Shaping a minibinder against a putative stress protein

Our target is a putative stress protein (General stress protein 26) from Rhodobacterales.

Target sequence: MANRPETDIEAEKQLWDQLSDTRTGMLWVQGSGQHPQPMTHFADPDSGALWFITASDTDLVAAMGEGAQAGFTLVSGSGDYHASMTGPLVPYNSDEKIDELWNFAVAAWFEKGRADETVQLIKFTPREASVWASQGNPVLVGLKMMRAAMTEGESHPDVGTHKVLHLSIAA

Starting minibinder: QRPEYEYQPPPSPARNEEAFEEQMRDMGERFAREAAEVMRNGSEEERRRFFRKQERRFNQMMDDAADVFGGHVYFPNQYRRKR

Structure prediction before any mutation:
């Protein structure tokens, strides 16, 4: 779309900031019958993608195949942000990208380190996300809830936001 | 859990330490080689860019080490095919 509401732009920026500030979420392949698994992601806001370095002989990669629809969920460390996103998950062939992301903590999982032939980069591109951003101050939230309870007929206090975002495809 | 796959537990602390030492060694060897090249053939700007890049790489490695040795676990996989 040529013109997006500013609140959607801000929510999308917040999503990418949270993805960049967290290290691990729950990843699953839709329709596979597999439970979501904890997977450490590398956020790439410029490409609109999350990268995962994994092993080619895993149940996850077998379910992904040449490409699949996947989901990824995230909770911030402070517990005040939650996101659930869906989009394609595909294998990606780039030694340059693997070398950019590679570190010793990943290497420790592979028998031959970086040279291990099972090393497989996969790319997740979120297309749609459902996000919840709550007020982080529990005292303030409690005060807002008490005030709402004291006023008959009032709706719930505004202690957080929820939005569904339709994410742009990066070039 | 599928019977042809088995859970892969996280690396031991000793394995994490070994991997860190290997990365330190590899970074040092790469730095020495590339620094010699940029000092021989690089412009002043290329030299500045190179050393800033190396500082960022070192700082990132130290941040990763602080996380891992502080208890964070990197999860590249969970279940691998049985041998």
């Amino acid at each position: 779309m040529a013109n997006r509401p500013e609140t959607d732009i801000e929510a999308e920026k917040q999503l990418w900031d949270q993805l960049s500030d967290t290290r691990t979420g729950m990843l699953w392949v839709q329709g596979s019958g597999q439970h979501p698994q904890p997977m450490t992601h590398f956020a790439d806001p410029d490409s609109g993608a999350l990268w995962f370095i994994t092993a080619s002989d895993t149940d996850l990669v077998a379910a992904m195949g040449e490409g699949a629809q996947a989901g990824f969920t995230l909770v911030s460390g402070s517990g005040d942000y939650h996101a659930s996103m869906t989009g394609p998950l595909v294998p990606y062939n780039s030694d340059e990208k693997i070398d950019e992301l590679w570190n010793f903590a990943v290497a420790a999982w592979f028998e031959k380190g970086r040279a291990d032939e099972t090393v497989q980069l996969i790319k997740f591109t979120p297309r749609e996300a459902s996000v919840w951003a709550s007020q982080g101050n529990p005292v303030l939230v409690g005060l807002k809830m008490m005030r709402a309870a004291m006023t008959e007929g009032e709706s719930h206090p505004d202690v957080g936001t929820h939005k569904v975002l339709h994410l742009s495809i990066a070039a | 859990q599928r019977p042809e796959y088995e859970y892969q537990p996280p690396p031991s602390p000793a394995r994490n330490e070994e991997a860190f030492e290997e990365q330190m060694r590899d970074m040092g060897e790469r730095f020495a080689r590339e620094a010699a090249e940029v000092m021989r053939n690089g412009s002043e700007e290329e030299r500045r860019r190179f050393f800033r890049k190396q500082e960022r790489r070192f700082n990132q490695m130290m941040d990763d080490a602080a996380d891992v040795f502080g208890g964070h676990v990197y999860f590249p996989n969970q279940y691998r095919r049985k041998r």

Every structure and every binding effect described here is predicted by computation, not measured.

We begin with Arg15Ser/Arg80Lys. The binder's helical Arg15 hydrogen-bonds to the target backbone at Ala107, Ala108 and Phe110. Its Arg80, on a strand, lies against target Ala55, forms a salt bridge with Asp57 and hydrogen-bonds to Thr118. The mutant's predicted grip is far looser than before. Ser15 only grazes Ala108, and Lys80 merely rests on Asp57. Arginine can donate hydrogen bonds in several directions, which probably matters at one or both sites. We keep the starting design as the parent.

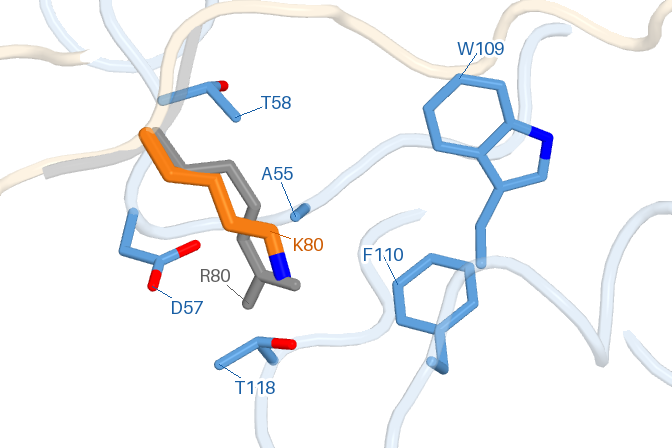
Arg80Lys near target Ala55, Asp57 and Thr118, with the old side chain gray, the new one orange and target residues blue. The close-ups each come from a single predicted structure, whose polar contacts are dashed; the text goes by what most predictions agree on, which may be fewer bonds.

Next is Arg81Lys, where the binder's arginine pairs backbone to backbone with target Asp57. All told, this mutant is predicted to bind about as well as the parent, which stays. Lysine keeps the pairing, as we might expect of a main-chain contact.

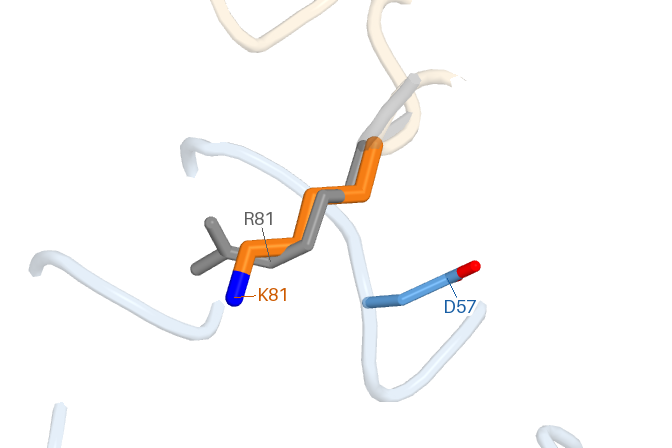
Arg81Lys beside target Asp57.

Now take Ala65Ser/Arg80Ala. Ala65, in the binder's second helix, touches target Phe104, while Arg80 holds the salt bridge to Asp57. The predicted call: greatly reduced binding. The mutant has no reliable placement on the target. Removing that salt bridge or putting a hydroxyl against an aromatic ring could be responsible.

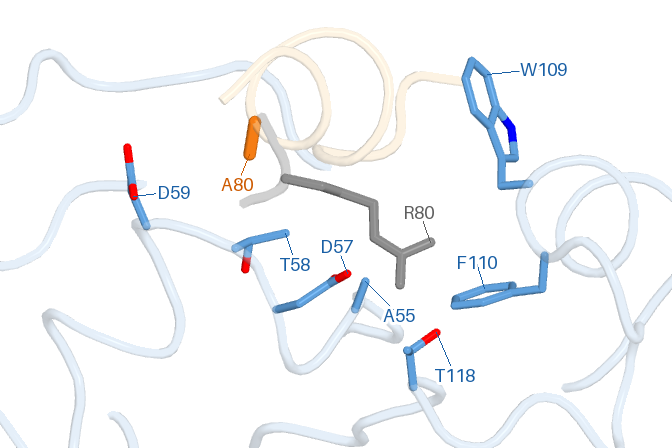
Arg80Ala with target Ala55, Asp57, Thr118 and their neighbors.

Arg80His/Arg81His replaces both the binder's salt-bridging arginine and its backbone-paired neighbor at target Asp57. Honestly, the prediction looks like a step backward. His81 preserves the pairing, and His80 hydrogen-bonds to Asp57 and touches Thr58, but the salt bridge and the link to Thr118 disappear. Histidine, shorter and mostly neutral, seems a poor substitute for Arg80.

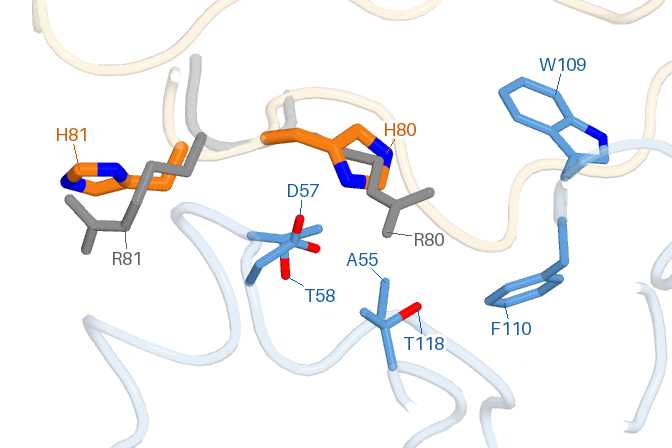
Arg80His/Arg81His near target Ala55, Asp57, Thr58 and Thr118.

In Arg15Lys/Pro76Val, we change the arginine that bonds to the target backbone around Ala108, and a binder loop proline that touches target Trp109 and Phe110 and makes a backbone hydrogen bond to Thr54. Our model suggests that the pair hinders recognition. Val76 contacts Thr54, Ala55 and both rings, though without the hydrogen bond. Lys15 still touches Ala108 but loses its bonds to the backbone, so positive charge alone may be insufficient there.

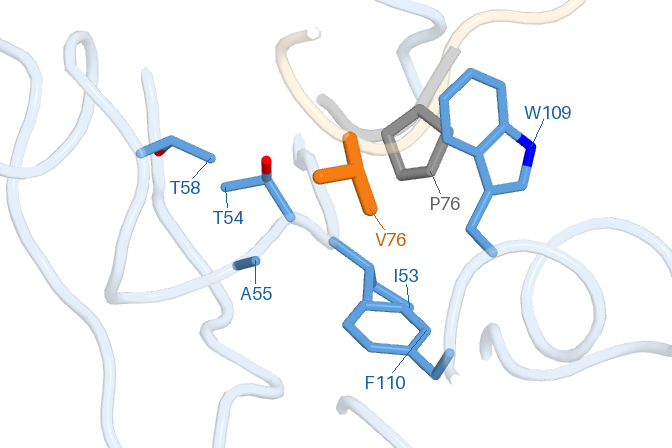
Pro76Val among target Thr54, Ala55, Trp109 and Phe110.

Consider Phe20Tyr/Gln78Phe. The binder's Phe20 rests on target Phe104, and its Gln78 lies along Gln37 and Pro38, hydrogen-bonding to the latter's backbone. The computed grip is much looser than the parent's, and no dependable complex emerges. Phenylalanine cannot make glutamine's side-chain bond, and tyrosine brings a hydroxyl to a greasy contact. Either might be costly.

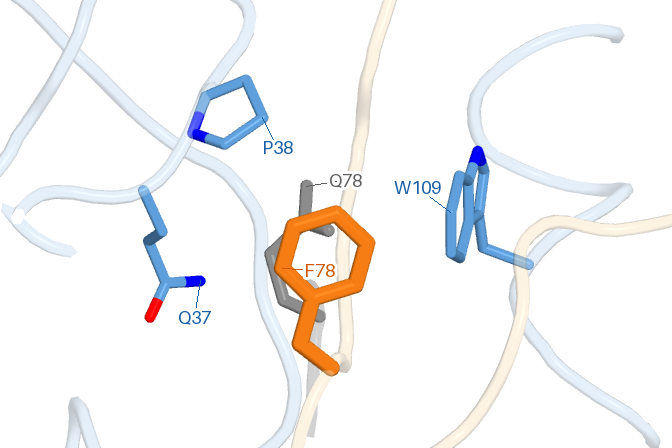
Gln78Phe near target Gln37, Pro38 and Trp109.

We turn to Tyr5Arg/Val68Leu. Tyr5, on the binder's first strand, covers target Thr58 and Asp59, and the helical Val68 meets Phe104. Taken together, the replacements are predicted to weaken binding greatly. The model cannot settle on a complex, so we can only guess that the flat ring is missed or that leucine crowds Phe104.

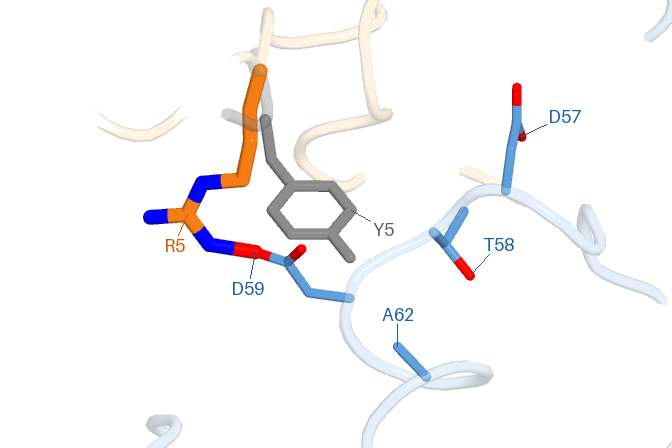
Tyr5Arg near target Asp57, Thr58, Asp59 and Ala62.

Ala14Pro/Asn16Leu alters the binder's first helix, where Ala14 has no steady target contact and Asn16 just brushes target Phe104 and Ala108. Here the prediction is a large loss of binding, with no trustworthy docking. The old contacts do not explain it, although a proline could disturb the helix that presents Arg15.

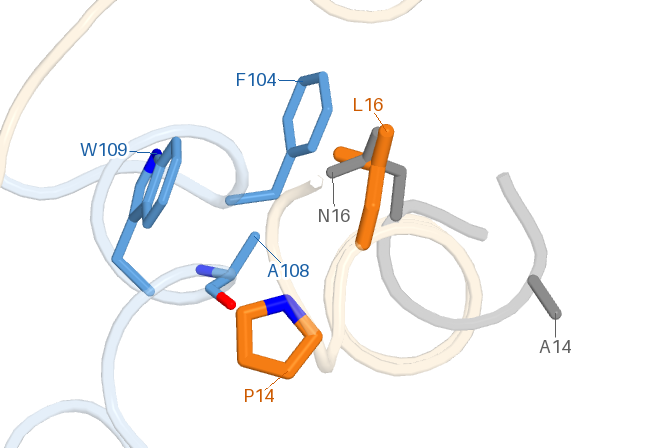
Ala14Pro/Asn16Leu near target Phe104, Ala108 and Trp109.

Phe75Ile changes a binder loop residue that lies on target Pro38, Met39 and Trp109 while its backbone hydrogen-bonds to Thr40. Frankly, the modelled mutant looks like a setback. Ile75 keeps the Thr40 bonds and Pro38 but loses the other packing, and binder Gln78 loses its bond to Pro38. A broad ring probably covers this surface better than a compact, branched side chain.

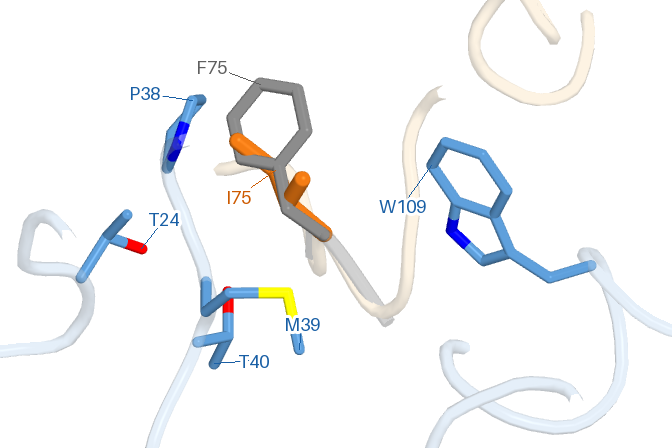
Phe75Ile near target Pro38, Met39, Thr40 and Trp109.

Now for Tyr74Phe/Arg81Leu. The binder's Tyr74 hydrogen-bonds to target Arg23, touches Thr40 and Ala105, and bonds through its backbone to Trp109. Arg81 pairs with the Asp57 backbone. The model suggests enhanced recognition, and this mutant becomes the parent. Phe74 trades the Arg23 hydrogen bond for packing and keeps the rest, while Leu81 retains the pairing and adds packing against Asp57. Nonpolar contact may suit both places, but we cannot divide the credit.

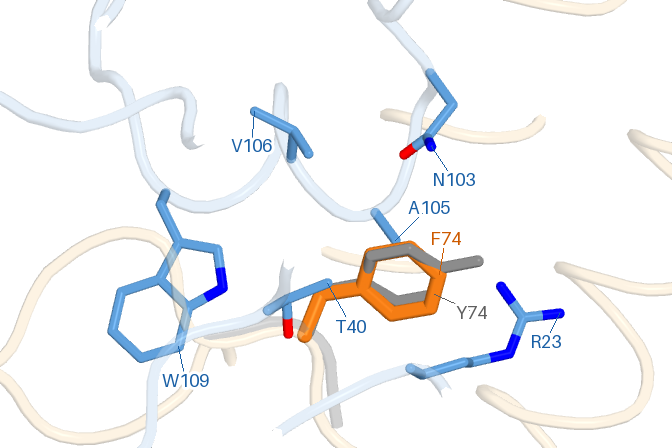
Tyr74Phe among target Arg23, Thr40, Ala105 and Trp109.

On this parent we make Ala19Phe/Tyr79Lys. The binder's Ala19 sits against target Phe104 and Ala108, and Tyr79 both lies on Asp59 and pairs with its backbone. The predicted hold is far looser, with no convincing bound arrangement. There may be no room for a ring at position 19, or lysine may support the strand less well than tyrosine.

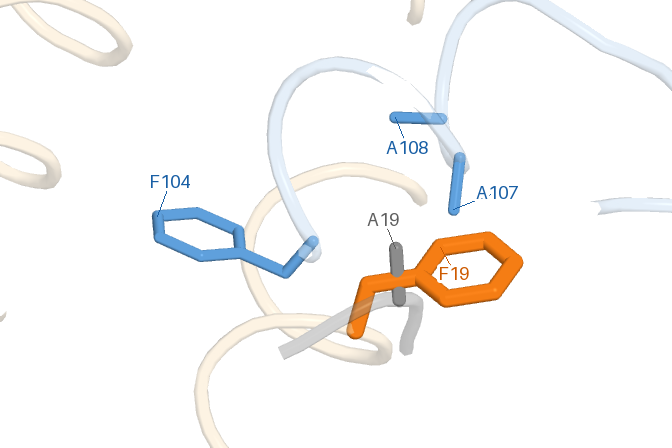
Ala19Phe near target Phe104, Ala107 and Ala108.

Asp64Gly/Val68Ala trims the binder's second helix, where Asp64 forms a salt bridge with target Arg23 in this parent and Val68 touches Phe104. Overall, the mutant is expected to bind much more weakly. Ala68 still reaches Phe104, but Gly64 only skims the surface, and contacts rearrange at binder positions 74 to 76. The lost salt bridge, reduced bulk and glycine's tendency to loosen helices could all contribute.

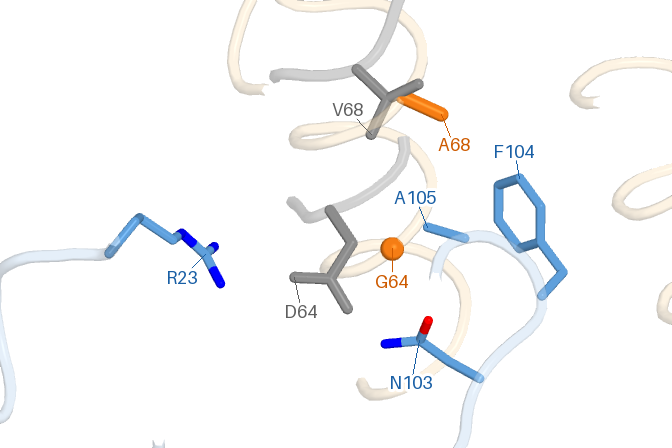
Asp64Gly/Val68Ala near target Arg23, Asn103, Phe104 and Ala105.

Tyr79His/Arg80Tyr changes the binder strand where Tyr79 pairs with target Asp59 and Arg80 engages Ala55, Asp57 and Thr118. The computed verdict: sharply reduced binding. The binder shifts, so that His79 now meets Asp57 and Tyr80 meets Asp59. The backbone pairing at position 79 and the salt bridge are gone, suggesting that the original side chains help keep this strand aligned.

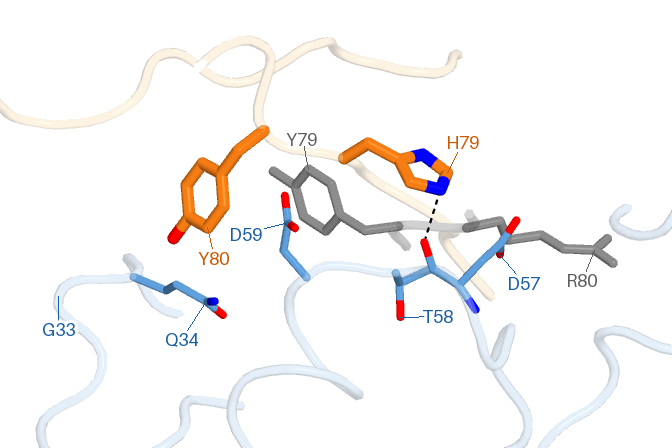
Tyr79His/Arg80Tyr near target Asp57, Thr58 and Asp59, with the old binder laid onto the new pose.

Then comes Pro11Asn/Gln78Asp. The binder's Pro11 nestles against target Ala108 and Trp109, and Gln78 bonds to the Pro38 backbone. Honestly, this looks like a big step backward in predicted binding, and the placement is uncertain. Asparagine lacks proline's rigid, nonpolar ring, and aspartate cannot normally donate a hydrogen bond to a carbonyl. Either could explain it.

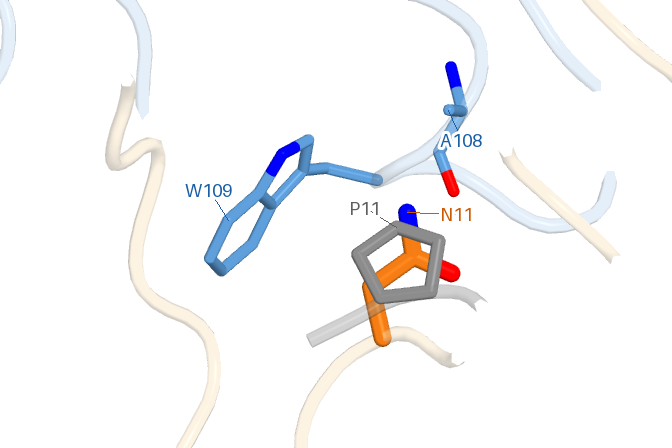
Pro11Asn beside target Ala108 and Trp109.

Here is Pro76Val alone, replacing the binder proline that touches target Trp109 and Phe110 and bonds to Thr54. Our model suggests that it enhances recognition, so it joins the parent. Val76 keeps those contacts and adds target Val106. Nearby, binder Phe75 exchanges Trp109 for Thr24 and Met39, and Asn77 gains Ala55. Valine probably fills this hydrophobic spot better. That points to Arg15Lys as the liability in the earlier pair, though the parent was different then.

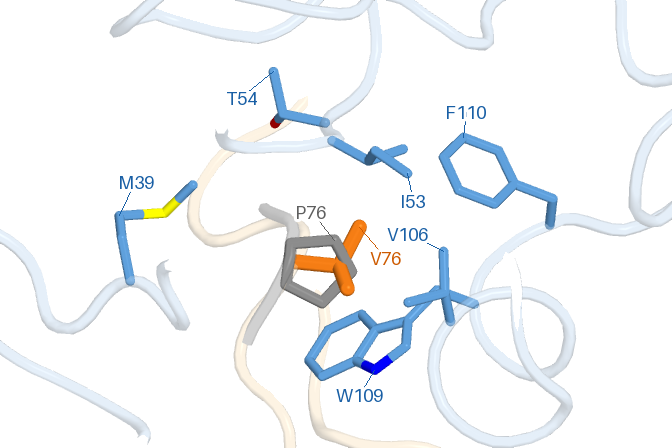
Pro76Val among target Thr54, Val106, Trp109 and Phe110.

Phe75Arg/Asn77Thr flanks the new valine. Binder Phe75 now covers target Thr24, Pro38 and Met39. Asn77 hydrogen-bonds to Thr54 and the Ala55 backbone and touches Thr58 and Trp109. The mutant's modelled grip is much looser, and no credible complex forms. A charge on Phe75's largely nonpolar patch may be unwelcome, and threonine may not reproduce asparagine's bonds.

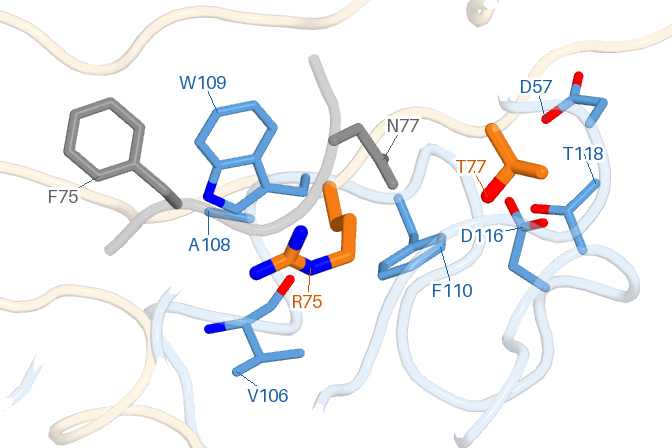
Phe75Arg/Asn77Thr near target Val106, Trp109 and Phe110, with the mutant laid onto the parent's pose.

With Met61Phe/Val73Pro we change residues that scarcely reach the target: the binder's helical Met61 grazes target Phe104, and its loop Val73 grazes Thr24, Thr40 and Trp109. All told, the mutant is predicted to bind more strongly, and it becomes the parent. Phe61 settles against Phe104, the backbones of Pro73 and binder His72 bond to target Arg23, and Phe74 gains Phe42 and Val106. Asp64 loses its salt bridge, so that contact seems dispensable here. Aromatic packing, a stiffer loop or both may account for the gain.

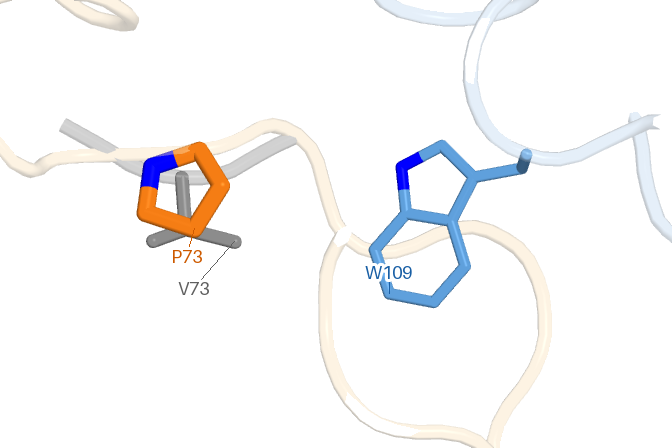
Val73Pro near target Trp109.

Now consider Gln23Asn/Phe74Tyr. The binder's Gln23 touches target Asn103 and Phe104 and bonds to the Phe104 backbone. Phe74 lies among target Arg23, Thr40, Phe42, Ala105 and Val106. The predicted call: reduced binding, so the parent stays. Asn23, apparently too short, keeps only the packing on Phe104. Tyr74 matches phenylalanine's contacts without adding a hydrogen bond, and Pro73 loses its bond to Arg23. Either replacement could be at fault.

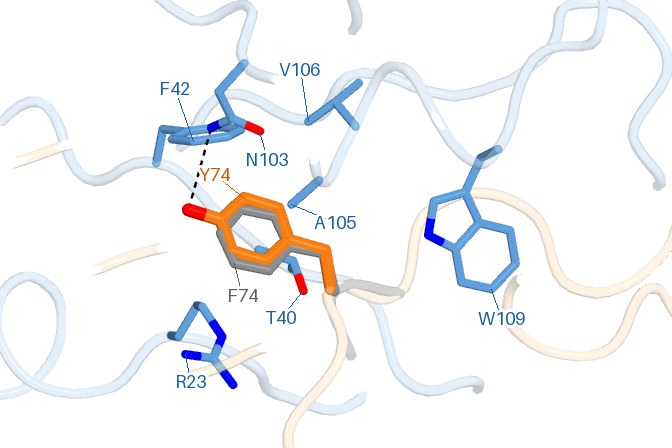
Phe74Tyr among target Arg23, Thr40, Phe42, Ala105 and Val106.

The best design overall carries Met61Phe/Val73Pro/Tyr74Phe/Pro76Val/Arg81Leu. It is predicted to bind far better than the start, and its interface is modelled with confidence.

Final minibinder: QRPEYEYQPPPSPARNEEAFEEQMRDMGERFAREAAEVMRNGSEEERRRFFRKQERRFNQFMDDAADVFGGHPFFVNQYRLKR

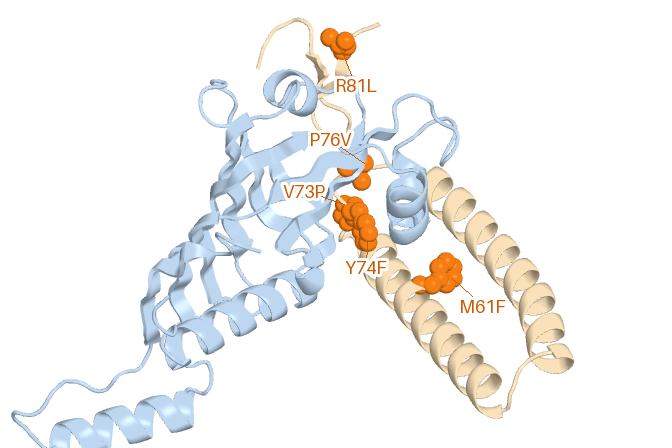
The whole final complex, with the target pale blue, the binder pale orange and the side chains that differ from the start as orange spheres.

So what does this target want? Many replacements came in pairs, which limits what we can say about single positions. Around target Phe104, the predictions favor close nonpolar packing from binder Phe20, Phe61, Val68 and Phe69, with small alanines at 19 and 65. Along the target's stretch from Asn103 to Phe110, they favor long hydrogen-bond donors, Gln23 and Arg15, to reach the backbone, and prolines at 10 and 11 against Trp109.

In the binder's loop, they favor proline at 73, aromatic rings at 74 and 75, and valine at 76 against target Val106, Trp109 and Phe110, followed by the hydrogen-bonding amides of Asn77 and Gln78. Beyond it, they favor a strand paired with target Asp57 and Asp59, carrying tyrosine at 79 and arginine at 80, with Tyr5 alongside. Position 81 binds mainly through its backbone and accepts lysine or leucine.

The predictions argue against replacing Arg15 or Arg80, even with lysine, and against giving up the ring at 75 or the amide at 78. They also counsel caution with proline or glycine in the helices, and with enlarging or adding polarity to side chains that already fit closely against target Phe104.